# Shaping a minibinder for bis(5'-nucleosyl)-tetraphosphatase

The target is bis(5'-nucleosyl)-tetraphosphatase (asymmetrical) from Gammaproteobacteria.

Target sequence: MINAQPRQDCYFCRVSAGLTDPFIYENRSFVGIFDTNPVNPGHALVIPRRHVVSLFELNETEQSDYFDAIHGVRQAIETTDRHDLYRNMQNRDYLRERPKDHIETVLKSPFLNQRPDAYTIGNNDGRAAGRSIDHLHIILIPRYTGDVEDPRGGIRNIIPDRAKYQWLAPGAPAGSTRASEG

Starting binder: SEEGERKLRELYEEGYVSEEELEELRRYFSSWNVDPETRDNFMIMAADRLARDPEFRRAFLARIRR

A model of the two together, with the target as the first chain:
Amino acid sequence: MINAQPRQDCYFCRVSAGLTDPFIYENRSFVGIFDTNPVNPGHALVIPRRHVVSLFELNETEQSDYFDAIHGVRQAIETTDRHDLYRNMQNRDYLRERPKDHIETVLKSPFLNQRPDAYTIGNNDGRAAGRSIDHLHIILIPRYTGDVEDPRGGIRNIIPDRAKYQWLAPGAPAGSTRASEG
Amino acid sequence: SEEGERKLRELYEEGYVSEEELEELRRYFSSWNVDPETRDNFMIMAADRLARDPEFRRAFLARIRR
Repeated sequence: MINAQPRQDCYFCRVSAGLTDPFIYENRSFVGIFDTNPVNPGHALVIPRRHVVSLFELNETEQSDYFDAIHGVRQAIETTDRHDLYRNMQNRDYLRERPKDHIETVLKSPFLNQRPDAYTIGNNDGRAAGRSIDHLHIILIPRYTGDVEDPRGGIRNIIPDRAKYQWLAPGAPAGSTRASEG
Repeated sequence: SEEGERKLRELYEEGYVSEEELEELRRYFSSWNVDPETRDNFMIMAADRLARDPEFRRAFLARIRR
């Protein structure tokens, strides 16, 4: 079986080699970085050093290192002075096309250096799920009370109009939430 | 393979890193859990940047020393 090789045309391969941004975490199998196009303060990525596309291609050692990396990146999110972080990002020259300046938006966020109240964690495993770069990246998005009007449904909101359960409809009494969510 | 090691050695031979820093680079890349070809390609990519960018070189060497 031919193993995947790092590719100079792959942005996350260059990130994993330390050629773009400083790591906020690293172990033998993974690196962590803050996303340069953040949606919330502390938006971060966990990226395998090996060029693999799918979470389901991780080998046994990588599977063991994966949760350590998620934990380490979470700790880095909670201990980093994010004002200095994002100000420094504005001054960096990146190898990719520059995104719109979401960094300016997070610098003005009331949540900028607040400890996250929660995390949404996942990945887009396949182009039908929205993957834009063919190199695995696990996404940690810190969540803050009030960051959206109604957070109910959680990750299900990626399918608009199908996220809410009937018993979670507007007007449901507080504390009546069923234990099971699908 | 040998190309990544050759690139790292060239950094030392051309005066970009000290002998101690060369050993630190070797230890850093050997600690990665990747196949030898992957490690070799990363060493090549890193060596090219380390040679051309003094500010990157200083920051990189300081980081891996920890």

Every structure and binding outcome here is a computed prediction, not a measurement.

## Helices 3 and 4 and the nearby loops

The starting binder has no reliable pose, so its Ala46 (helix 3) and Phe56 (helix 4) have no assignable partners. Suppose we swap in A46I and F56W: is that an upgrade? Yes, a predicted upgrade, and this variant becomes the incumbent, the design we build on and compare against. Ile46 rests on target Ala17, and Trp56 on target Leu19. Larger hydrophobic side chains plausibly cover this patch better, though neither earns the credit alone.

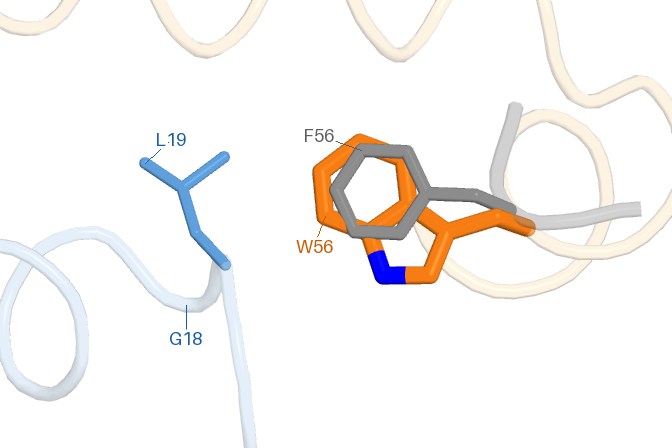
F56W near target Gly18 and Leu19, with the old side chain gray, the new one orange and target residues blue. The close-ups each come from a single predicted structure, whose polar contacts are dashed; a bond that most other predictions lack is treated as absent in the text.

Binder Phe42, in helix 3, lies against target Pro6, Cys13 and Ala17. Does F42Y improve, impair or maintain binding? It is predicted to maintain it, so the incumbent stays. Tyr42 hydrogen-bonds to target Ser16 and the backbone of target Arg49 but leaves Cys13, while the binder's own Arg49 meets target Leu19. The new bonds may only repay the cost of taking a hydroxyl out of water.

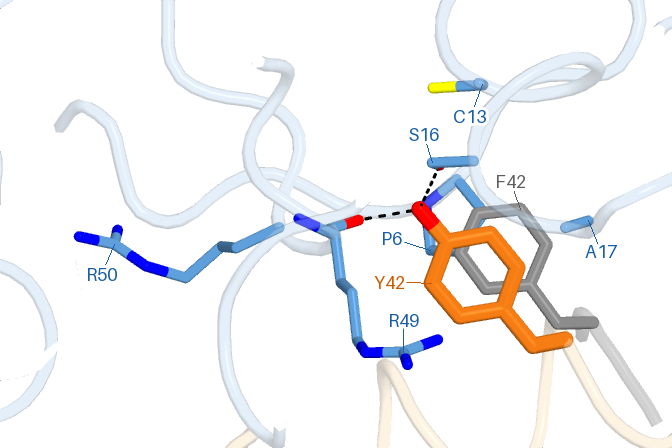
F42Y among target Pro6, Cys13, Ser16, Ala17 and Arg49.

The binder's loop residue Asp35 grazes target Ala4 and Arg50, and its Thr38, in helix 3, sits on target Pro6. Is D35Y with T38H an upgrade or a downgrade? A large predicted downgrade, with no dependable pose. The two rings may be too bulky here.

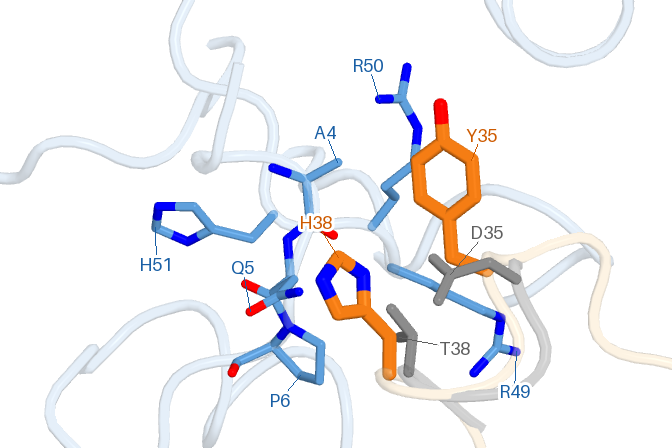
D35Y and T38H overlaid on the incumbent's pose, near target Ala4, Pro6 and Arg50.

Binder Glu37, in helix 3, brushes target Gln5, while the binder's terminal Arg66 has no lasting partner. Do E37L and R66K make a better or a worse binder? Neither: predicted binding stays comparable, and the pair is not kept. Leu37 reaches target Ala4, perhaps too small a contact to matter, and Lys66 remains free.

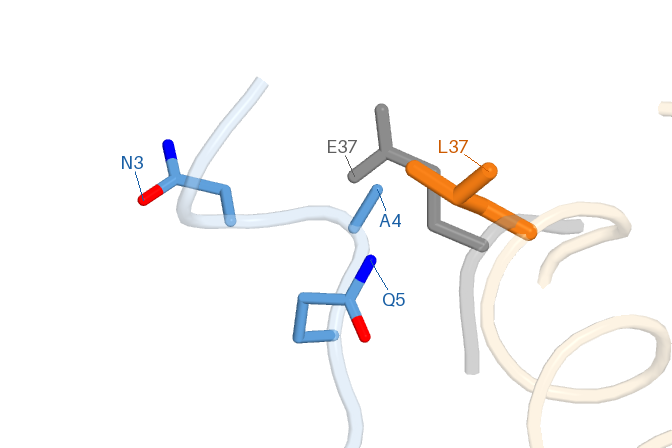
E37L beside target Asn3, Ala4 and Gln5.

Return to binder Thr38, against target Pro6. Is T38I affinity-enhancing, affinity-reducing or neutral? Affinity-reducing, by prediction, and the binder can no longer be placed reliably. Isoleucine keeps threonine's branching, so the added bulk or the missing hydroxyl may be responsible.

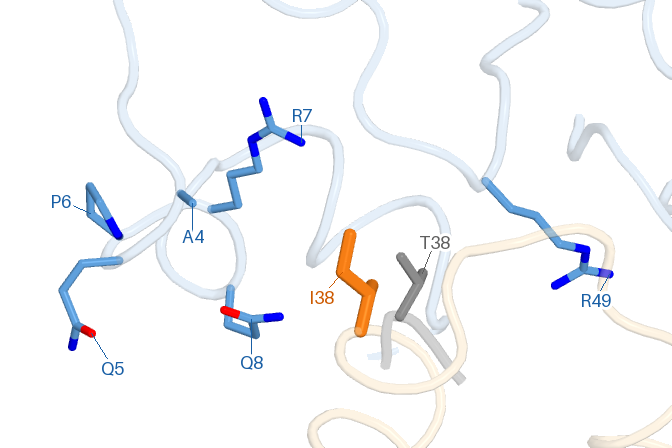
T38I near target Gln5, Pro6 and Arg7.

## Around target Glu26, Pro6 and Ala17

Binder Tyr28, in helix 2, leans on target Glu26 and hydrogen-bonds to it. Binder Arg63, in helix 4, forms a salt bridge with that glutamate and lies against target Phe23. Are Y28F and R63Q good or bad news? Very bad news for predicted binding, and no trustworthy pose remains. Removing both the hydroxyl and the positive charge probably leaves Glu26 without its partners.

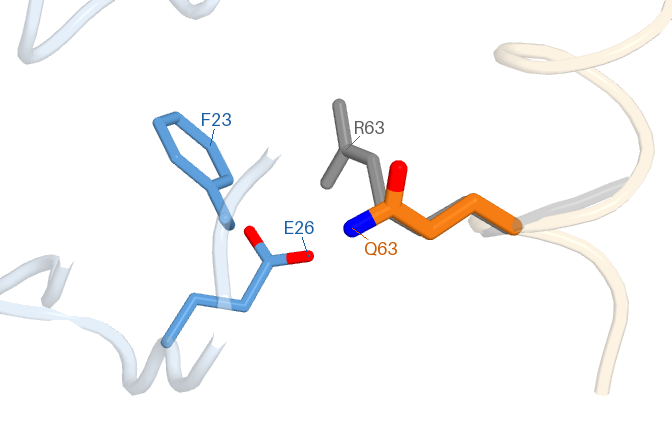
R63Q overlaid on the incumbent's pose, with target Phe23 and Glu26.

Binder Thr38 touches target Pro6, and binder Ile46 covers target Ala17. Would swapping in T38R and I46Y move binding up or down? Far down, the prediction says, with no settled pose. Either larger side chain could crowd a close fit.

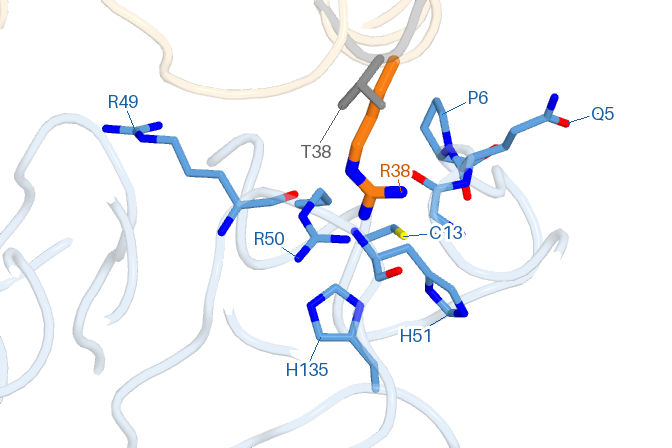
T38R overlaid on the incumbent's pose, near target Pro6, Arg49 and Arg50.

Binder Ser31, in helix 2, skims target Arg28, and binder Arg63 still meets target Phe23 and Glu26. Would you expect S31E with R63M to improve, impair or maintain binding? The pair is predicted to impair it severely, leaving the pose uncertain. Methionine cannot form a salt bridge, which again suggests that Arg63's charge matters, although Arg63 is never changed alone.

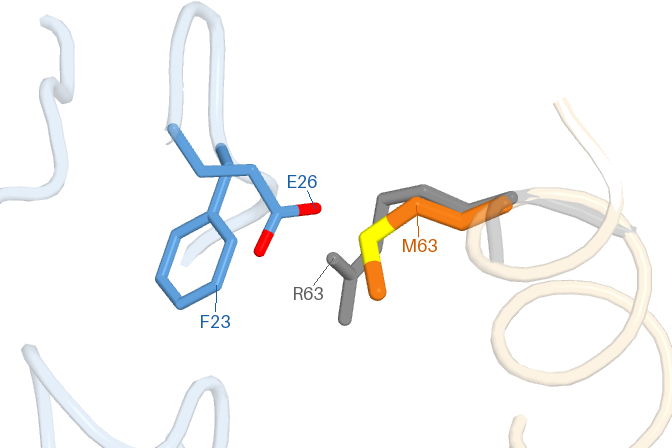
R63M overlaid on the incumbent's pose, beside target Phe23 and Glu26.

## Helix 3 and its neighbours

In helix 3, binder Asp40 has no regular partner, while Asn41 rests on target Pro6. Is the variant with D40E and N41D an upgrade or a downgrade? A predicted upgrade, and the new incumbent. Glu40 stays unengaged, Asp41 only grazes target Ala4 and Gln8, and binder Thr38 and Phe42 both let go of Pro6. These contacts do not explain the gain.

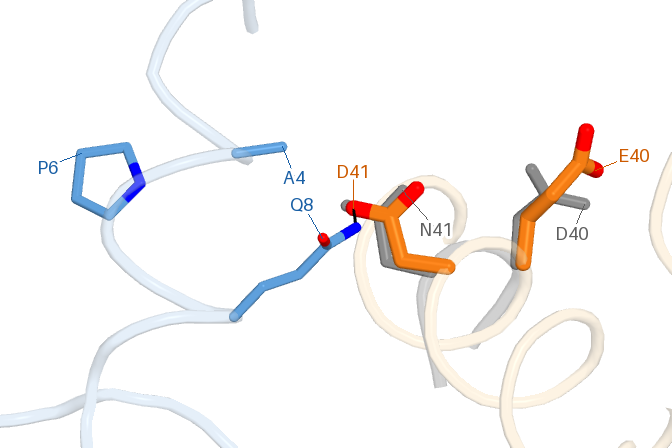
N41D and D40E with target Ala4, Pro6 and Gln8.

Binder Glu37 now has no lasting contact with the target. Does E37L, alone this time, make a better or a worse binder? A worse one, as modelled. Leu37 finds no partner either, so the contacts offer no reason. Notice that a mutation tolerated in one setting can cost something in another.

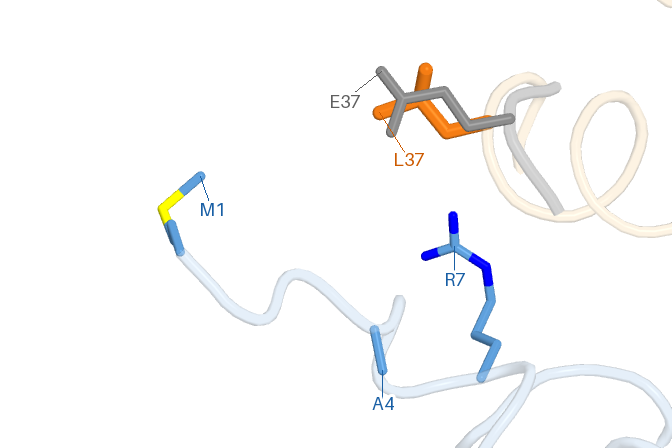
E37L near target Met1, Ala4 and Arg7.

The binder's loop residue Asn33 makes a backbone-to-backbone hydrogen bond with target Arg28, hydrogen-bonds to target Ser29, and nestles against both and Thr61. How would you classify N33W: enhancing, reducing or neutral? It sharply reduces predicted affinity, and no convincing pose survives. Tryptophan is probably too large for this polar niche.

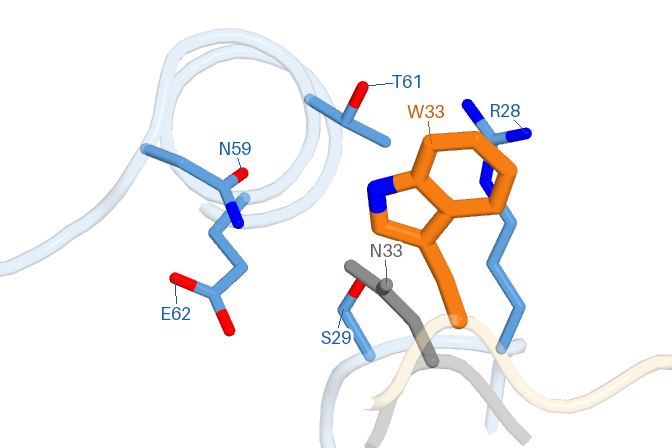
N33W among target Arg28, Ser29 and Thr61.

Binder Phe42 now presses on target Cys13, Arg14, Ala17 and Leu19. Is F42L good or bad news? Good news: predicted binding rises, and this variant becomes the incumbent. Leu42 only brushes target Cys13, Ser16, Ala17 and Arg49. However, binder Asp41 gains a salt bridge with target Arg7, and binder Met45 settles on target Arg14. Binder Trp32 and Asn33 lose their packing against target Ala17 and Ser29, respectively. The smaller side chain may let helix 3 seat itself more favorably.

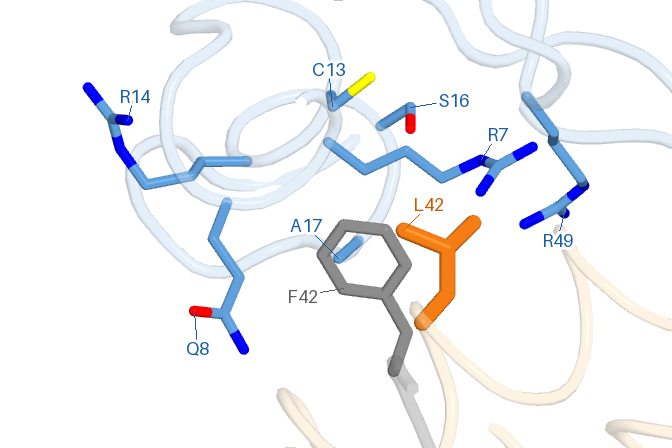
F42L with target Arg7, Cys13, Arg14, Ser16, Ala17 and Arg49.

Target Arg7 now has a light touch from binder Glu37 and a salt bridge from binder Asp41. Suppose we introduce E37P and D41N: is that an upgrade? No, a predicted downgrade. Pro37 grazes target Gln5, and Asn41 hydrogen-bonds to Gln5 instead of pairing with Arg7. Losing negative charge near that arginine may be the cost, though proline could also disturb the helix.

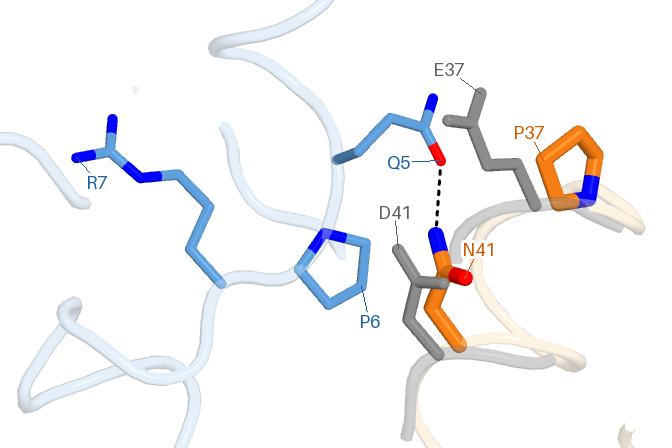
D41N and E37P near target Gln5, Pro6 and Arg7.

Binder Tyr28 hydrogen-bonds to target Glu26, and binder Asp41 pairs with target Arg7. Do Y28I and D41I improve, impair or maintain binding? They greatly impair computed binding, and the pose becomes unreliable. Isoleucine can supply neither polar interaction, a likely cause, but we cannot divide the blame.

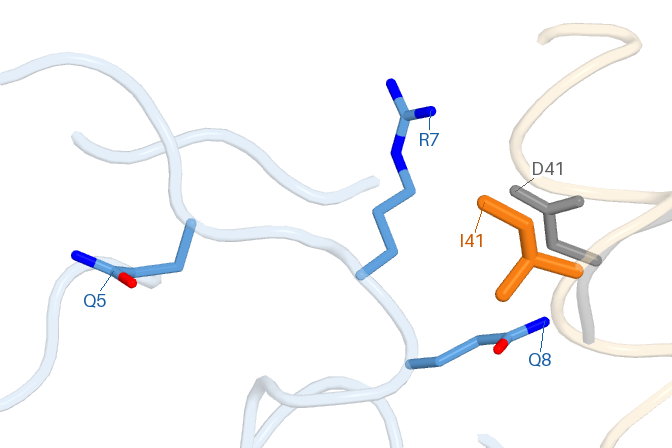
D41I beside target Gln5, Arg7 and Gln8.

Binder Ile44, in helix 3, makes no consistent contact with the target. Is I44L an upgrade or a downgrade? A predicted upgrade, carried forward as the incumbent. Leu44 does not engage the target either, so contacts cannot explain it. Leucine's greater preference for helices might steady the binder.

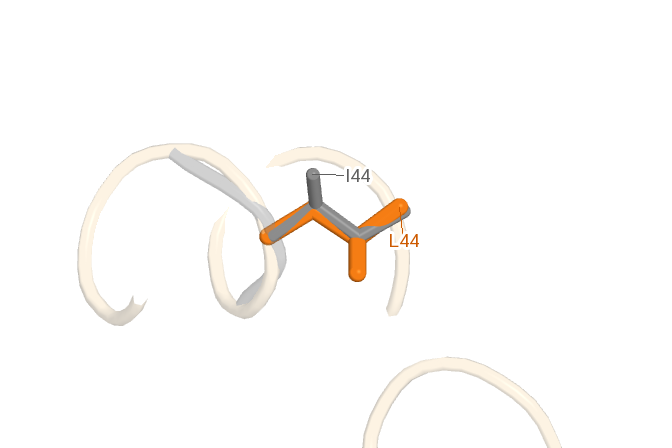
I44L, with no target residue close enough to draw.

Next door, binder Met45 lies across target Arg14 and Leu19. Does M45D make a better or a worse binder? A worse one, by prediction. Asp45 forms a salt bridge with Arg14 and still touches Leu19, while binder Asn33 and Leu42 close up against target Ser29 and Ala17, respectively. But binder Trp56 loses its hydrogen bond to the backbone of target Gly18. The new charge pair probably cannot repay that loss and methionine's nonpolar surface.

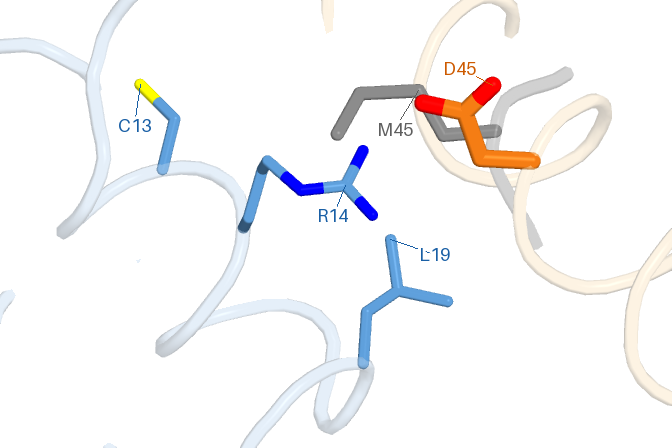
M45D near target Cys13, Arg14 and Leu19.

The binder's loop residue Val34 sits against target Arg49 and Arg50. Is V34A affinity-enhancing, affinity-reducing or neutral? It is predicted to be strongly affinity-reducing. Ala34 holds neither arginine, and binder Met45 slips off target Arg14. Valine's methyl groups seem to anchor the loop against the arginines' hydrocarbon stems.

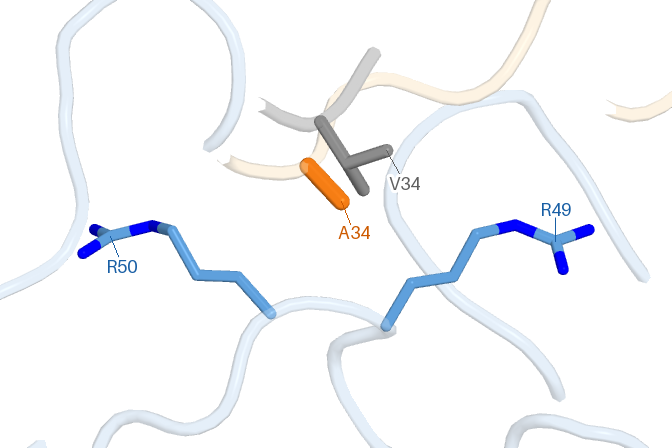
V34A beside target Arg49 and Arg50.

## The whole interface

The best design carries D40E, N41D, F42L, I44L, A46I and F56W. It is predicted to bind far better than the start, with a confidently modelled interface.

Final binder: SEEGERKLRELYEEGYVSEEELEELRRYFSSWNVDPETREDLMLMIADRLARDPEWRRAFLARIRR

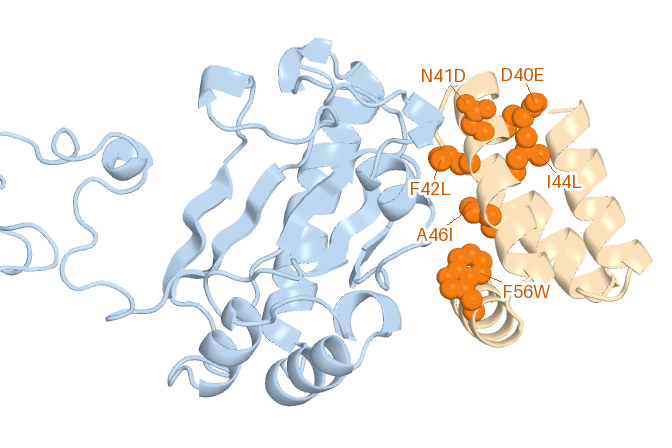
The final complex, with the target pale blue, the binder pale orange and side chains that differ from the start as orange spheres.

So what does this target want? The predictions favor substantial hydrophobic side chains over its Ala17 and Leu19, supplied by binder Met45, Ile46 and Trp56. Binder Trp56 and Arg49 add hydrogen bonds to the target backbone at Gly18 and Leu19. Target Glu26 appears to want a hydrogen-bond donor and a positive charge, binder Tyr28 and Arg63, though that evidence comes from paired mutations.

In the binder's loop, the predictions favor compact, polar Asn33 beside target Arg28 and Ser29, and branched Val34, which joins Trp32 against target Arg49. In helix 3 they favor leucine at 42 and 44, and probably acidic residues at 37 and 41, although the salt bridge to target Arg7 is not among the final design's steady contacts.

They argue against extra bulk at binder positions 33 and 38, a smaller side chain at 34, aspartate at 45, and stripping target Glu26 of its partners.